The site on this CDGSH iron-sulfur domain-containing protein from Acidobacteriota posed a problem of polar recognition. Arginines projected from its strands and a neighboring loop, beside a stretch of exposed backbone and a short polar helix. Such groups are comfortable in water, so a binder has to replace the solvent with well-placed partners.

The target sequence was: MGDFKVIVRNNGPYRLEGEGITICDQEGRVYGLAGRTVVSLCRCGHSANKPFCDGTHNKVGFQSECQAHELPPPQAEGVVTERRMIEENPGESDWCSSRTA

The starting design, a 91-residue minibinder, was: MSEEAREYIEEMKQAQDAFDAGRTASEVVDELGPKMSAEEAEEFLKAIVERFPERRSAARRGVENFLDAAEKKGMSEEVKRAARRYLRLLS

Here is the predicted structure of the unmutated complex.
Amino acid sequence: MGDFKVIVRNNGPYRLEGEGITICDQEGRVYGLAGRTVVSLCRCGHSANKPFCDGTHNKVGFQSECQAHELPPPQAEGVVTERRMIEENPGESDWCSSRTA
Amino acid sequence: MSEEAREYIEEMKQAQDAFDAGRTASEVVDELGPKMSAEEAEEFLKAIVERFPERRSAARRGVENFLDAAEKKGMSEEVKRAARRYLRLLS
């Protein structure tokens, strides 16, 4: 069981602290962390050892301040039943439509 | 000594290479900034050198990153002078 947190440093990296940290490249290969329980990931885009932070954010004057906030709730999957043929039926509610001819 | 500074000193004592040293040095300044006292800075810089007594390039990377960050954060001249002194000792 790995418990770790990610701390977003103002003007700096994403800092990961804890156990069970796994970082993969896009082919799923695991970066070797050599037993580290603290690693930091580049947020400024300029590290010479991406994805890891190497302090370059200070050299390039990276500015980004973050305050925790909530994401919107996940959206439900689209309701495909709404693609059934549904004609606008002006008198379908039988009593709200005024289409009496 | 603040608890945050103490934690970073301990983290530096576990640094494995120039990357760890550089990261830790940048992050202590990122977190404490101008709130870091000259005493805290001196103890942190000393920890860098003591961690890498035979690997001067790793110690130099830590001190360089500390100084770069200290200049960007507008830390006191006393802190910046300390960092420059340690950097000269490693050159």

Structures and outcomes alike were computed rather than measured, each effect on binding reflecting how a model judged the predicted interface.

At the start, binder helices 1 and 2 faced the target's R9, R15 and R36, largely with carboxylates, while helix 4 lay along target D54, N58 and K59. Each step mutated the working design, the best found up to that point, and was compared with it.

The first step, K73Y in helix 4, improved the modelled interface. The lysine had only grazed target N11 and N58, and the tyrosine was similarly peripheral, also brushing N10. However, binder D30 and K72 gained hydrogen bonds to target N58, and K72 another to the N11 backbone, suggesting an indirect benefit. Y73 entered the working design.

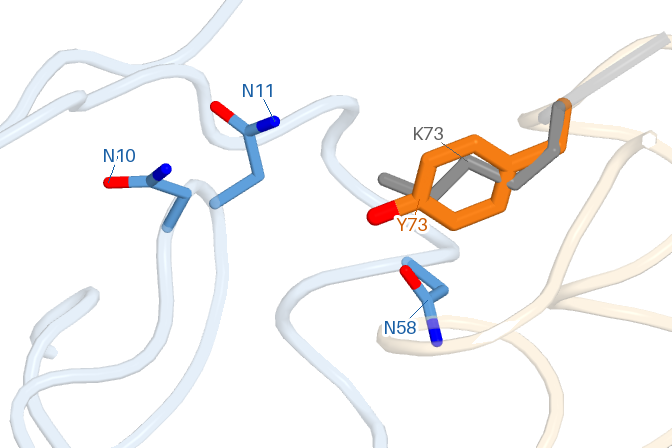
K73Y beside target N10, N11 and N58, with the old side chain gray, the new one orange and target residues blue. In every panel, a dashed line is a polar contact in that particular model; the text follows the consensus of the predictions, so the two can differ.

S26N, in helix 2, was disfavored by the calculation. The serine had sat lightly against target G55, H57 and N58, whereas the asparagine rested on H57. Hydrogen bonds from binder D30 to target N58 and from binder N65 to the D54 backbone disappeared, perhaps because the larger side chain held the surfaces apart. The serine stayed.

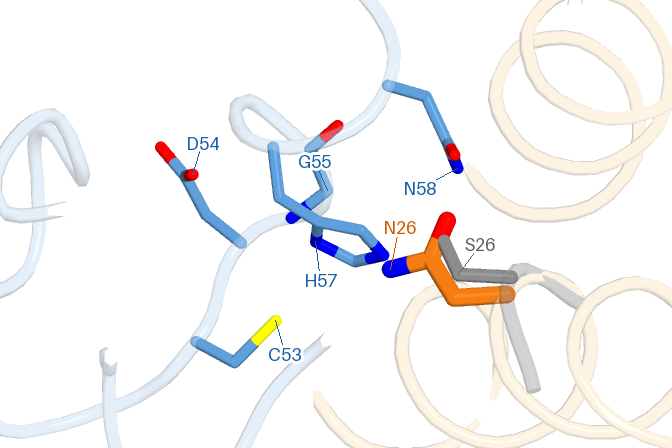
S26N with target G55, H57 and N58.

With E4R and K72R together, predicted affinity was much higher. In helix 1, E4 had made no lasting contact, and R4 merely approached the like charge of target R9. In helix 4, R72 kept the lysine's hydrogen bonds to target N58 and the N11 and F62 backbones, added one to the H57 backbone and lay against G61. A guanidinium can donate to several carbonyls at once, making R72 the likelier contributor, although neither mutation was tested alone. Both were carried forward.

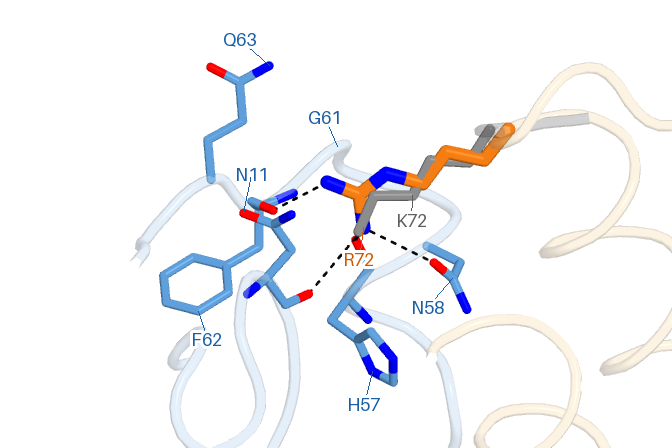
K72R among target N11, H57, N58, G61 and F62.

The modelled interface deteriorated with F19W and N65T. In helix 2, the phenylalanine had leaned on target R36 and F52, while the tryptophan lay against A48, N49 and D54. In helix 4, threonine touched target G55 but lacked the asparagine's hydrogen bond to the D54 backbone. New polar contacts from binder S26 and R61 apparently did not compensate, and the pair was dropped.

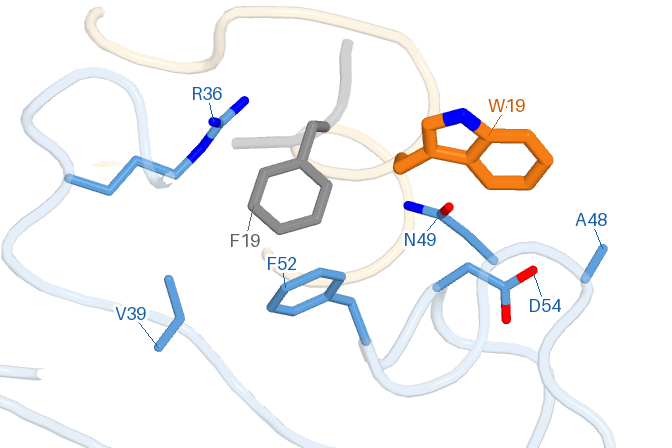
F19W with target R36, A48, N49, F52 and D54.

E31A lowered predicted affinity. This helix 2 glutamate had formed a salt bridge with target R9, which alanine could scarcely reach, and binder D30 also lost its hydrogen bond to target N58. The charge pair seemed to be useful, and E31 was kept.

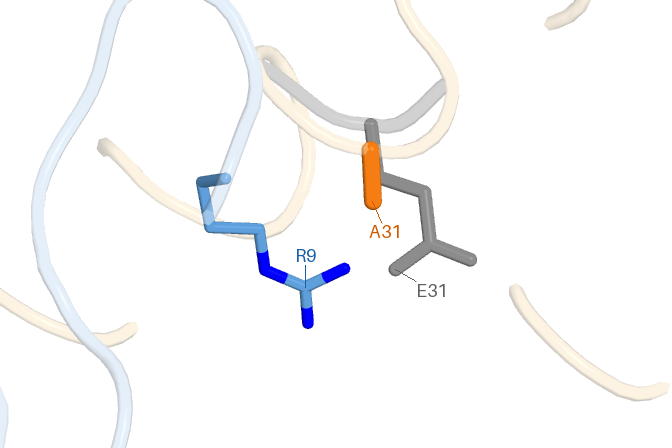
E31A opposite target R9.

The calculation strongly disfavored R23A, also in helix 2. The arginine had looked like a liability, sitting near the positive charge of target R15, but it also lay across V38, V39 and S40. Alanine made no persistent contact. The long side chain's packing presumably outweighed any repulsion, so R23 remained.

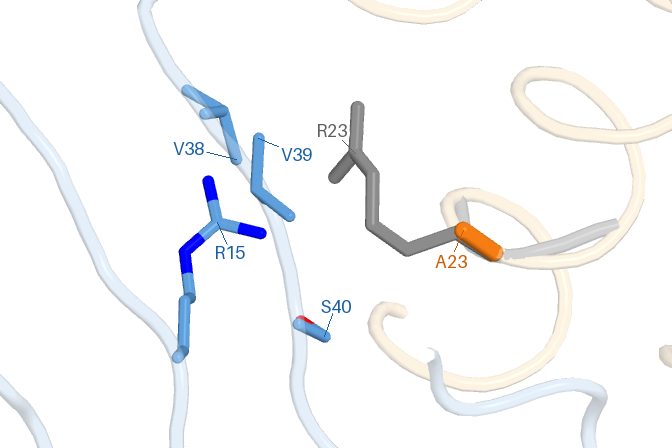
R23A with target R15, V38, V39 and S40.

Combining D20E with R23Y in helix 2 gave far lower predicted affinity. Binder D20 had rested on target R36 and formed a salt bridge with it, and the variant could not be placed reliably enough to read new contacts. Since glutamate preserved the charge, exchanging the flexible arginine for a rigid ring was the more plausible cause. Neither was adopted.

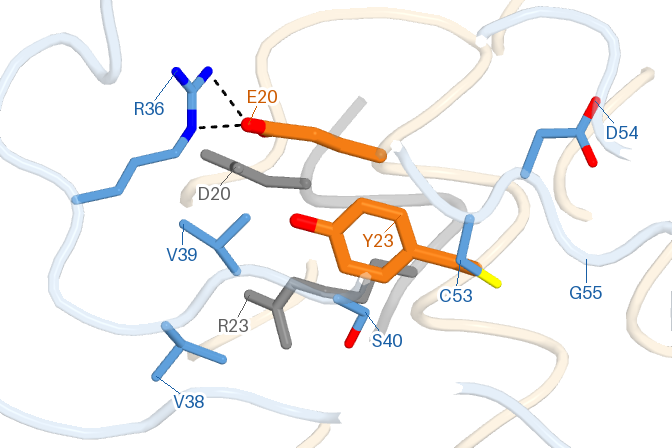
R23Y and D20E near target R36, V38, V39 and S40.

F19Y with R23E made the modelled interface deteriorate sharply and was discarded. The tyrosine retained target R36 but lost F52, and the glutamate left V38, V39 and S40 for C53. Binder E27 switched to target R9, giving up R15 and S40. An acid at position 23 might have been expected to suit R15, but no such salt bridge formed.

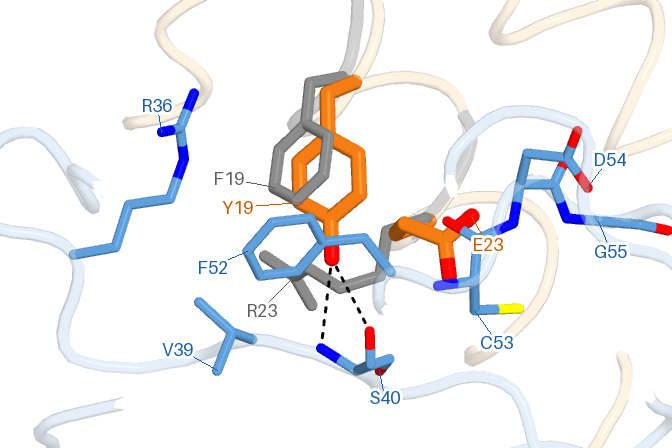
R23E and F19Y with target R36, V39, S40, F52 and C53.

A69L, in helix 4, was heavily disfavored. The alanine had fitted against target N58, and with leucine the model found no dependable binding arrangement. There was probably too little room for a branched side chain, and the working design kept its alanine.

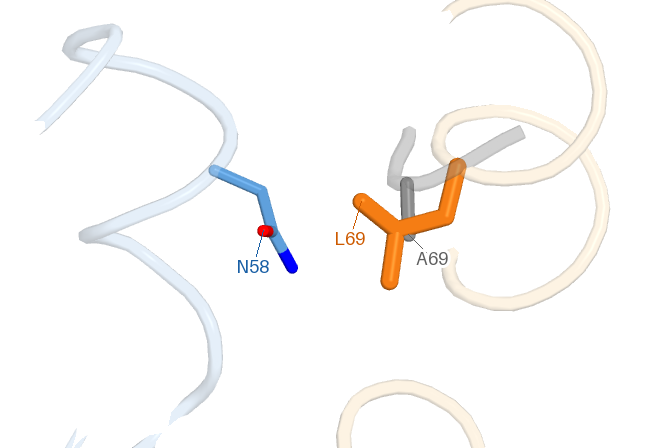
A69L beside target N58.

Predicted affinity fell steeply with Y8D and D20Y, which were set aside. In helix 1, Y8 had hydrogen-bonded to target R9, and the much shorter aspartate may have been unable to reach it. Tyrosine at position 20 removed the charge that paired with target R36. The variant's placement was too uncertain to separate these effects.

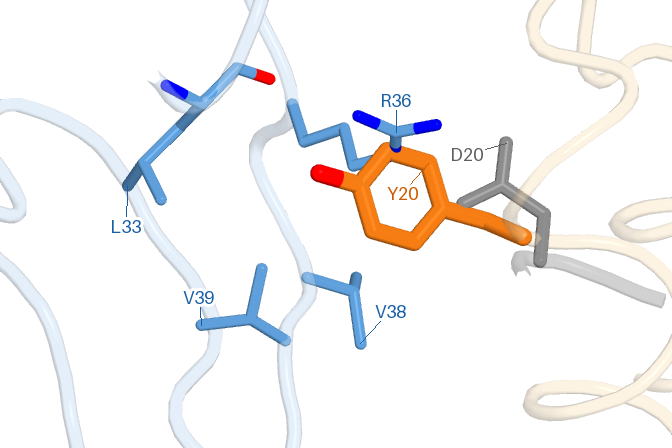
D20Y near target R36, V38 and V39, with the variant laid onto the earlier design's pose.

E11D with D20Q was likewise strongly disfavored and not retained. The original acids had formed salt bridges with target R15 and R36, respectively. One mutation shortened a helix 1 side chain and the other removed a charge, so both pairings may have suffered, but no trustworthy pose showed this.

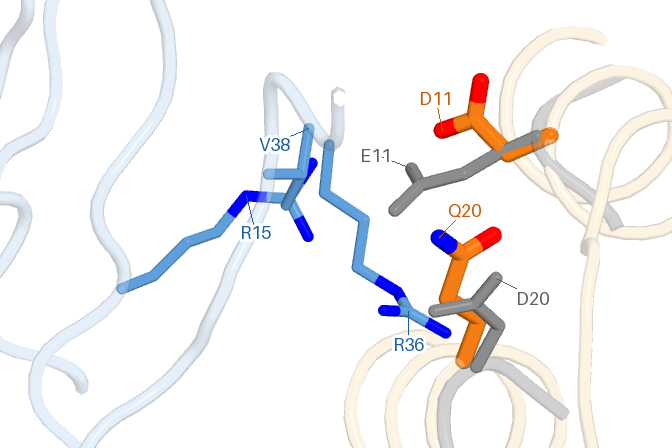
D20Q and E11D with target R15, R36 and V38, the variant laid onto the earlier design's pose.

The helix 2 pair E27L and E31D greatly lowered predicted affinity. Binder E27 had paired with target R15 and hydrogen-bonded to S40, neither of which a leucine side chain can do. Aspartate at position 31 kept the charge for target R9 but had less reach. The new contacts again could not be established, and both glutamates stayed.

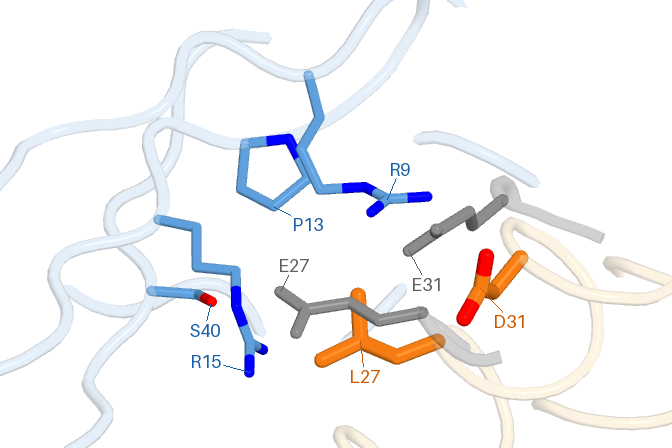
E27L and E31D facing target R9, P13, R15 and S40.

With N65D alone, the modelled interface deteriorated markedly. The asparagine's hydrogen bond to the target D54 backbone gave way to a glancing contact. Aspartate is nearly the same shape, but it lacks the amide donor and brings negative charge toward an acidic residue, either of which could explain the loss. N65 was retained.

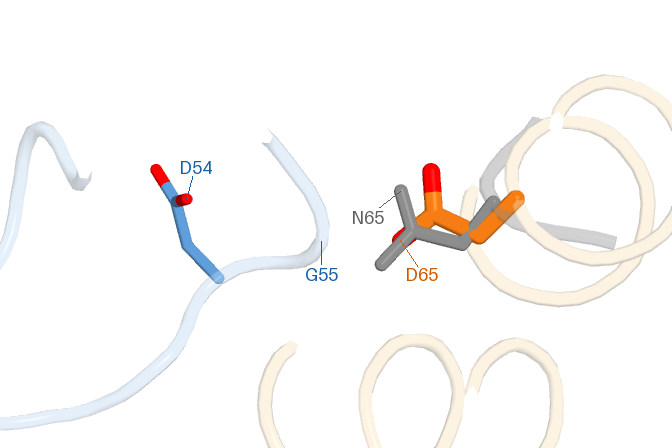
N65D beside target D54 and G55.

E11Q also gave much lower predicted affinity. The salt bridge to target R15 vanished, glutamine made no consistent contact, and binder Y8 lost its hydrogen bond to target R9. Because length was preserved, the charge itself appeared to matter, perhaps by holding helix 1 in place. The working design was unchanged.

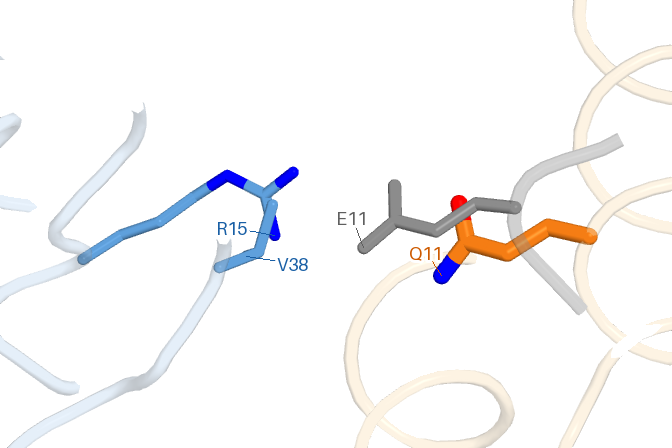
E11Q with target R15 and V38.

D20E with D68I was favored by the calculation. E20 maintained the salt bridge to target R36. In helix 4, isoleucine gave up the aspartate's salt bridge to target K59 but lay against both N58 and K59, plausibly covering their aliphatic portions. Binder R4 gained a salt bridge to target E17 and Y8 settled against R15, while binder D17 and F19 left R36, and F19 also left F52. Credit could not be divided amid this rearrangement, and both mutations joined the working design.

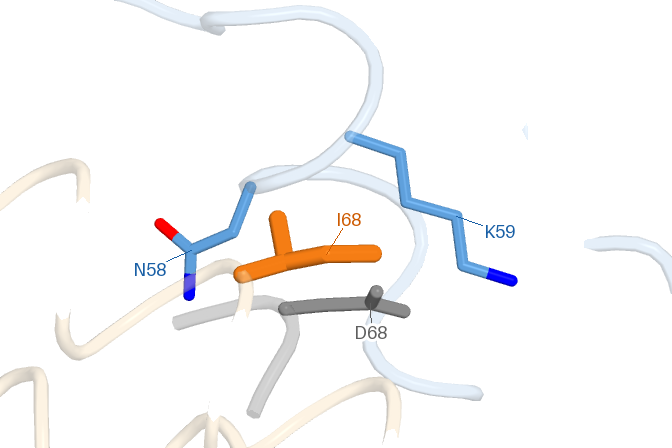
D68I against target N58 and K59.

The modelled interface deteriorated severely with F19L and A69S. The phenylalanine by then lay on target A48, N49 and D54, and leucine lost A48. Serine stayed against target N58 and even added a hydrogen bond to it. These modest differences did not readily explain so large an effect, and the pair was rejected.

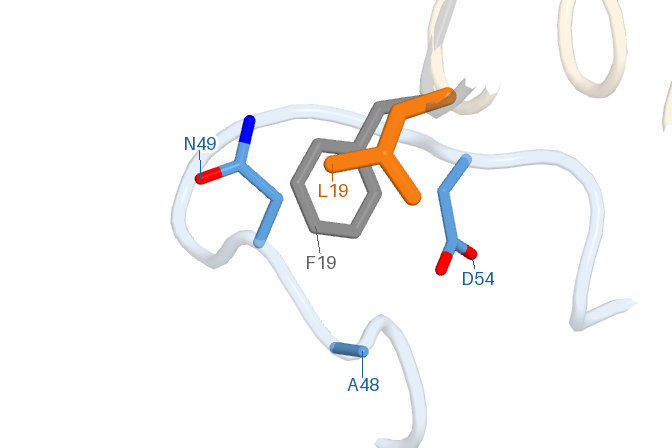
F19L with target A48, N49 and D54.

R72N with Y73R left predicted affinity far lower, and neither was kept. The asparagine still hydrogen-bonded to target N58 but lost the arginine's bonds to the G61 and F62 backbones. R73, like the tyrosine, only skimmed target N10 and N11. Lost reach at position 72 was the likelier explanation, though it was not isolated.

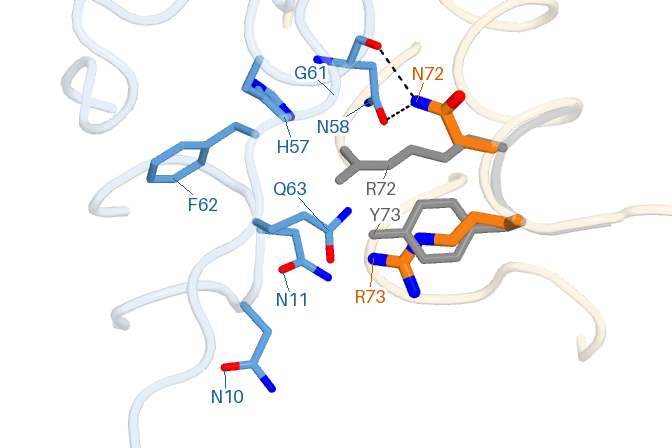
R72N and Y73R with target N10, N11, N58, G61 and F62.

The best design overall carried E4R, D20E, D68I, K72R and Y73 in place of K73. The calculation strongly favored it over the start, and its interface was predicted with confidence.

Its sequence was: MSERAREYIEEMKQAQDAFEAGRTASEVVDELGPKMSAEEAEEFLKAIVERFPERRSAARRGVENFLIAAERYGMSEEVKRAARRYLRLLS

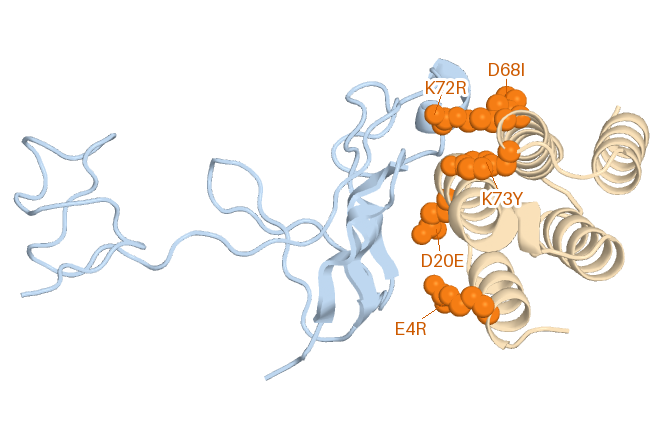
The whole final complex, target pale blue and binder pale orange, with side chains that differ from the start as orange spheres.

Taken together, the predictions favored acids facing the target's arginines: glutamates at binder positions 11, 27 and 31 for R15 and R9, and either acid at 20 for R36. They also favored a long arginine at binder position 23, despite the nearby positive charge. Around target D54 to F62, they preferred hydrogen-bond donors that reached the backbone, namely binder N65 and R72, with small residues at 26 and 69 and room for isoleucine at 68. Binder Y73 seemed to help indirectly, while the evidence for Y8 and F19 came only from paired mutations. The changes to avoid, by these calculations, were neutralizing the interface acids, replacing R23, putting an acid at 65, and adding bulk where the binder lay close to target H57 and N58.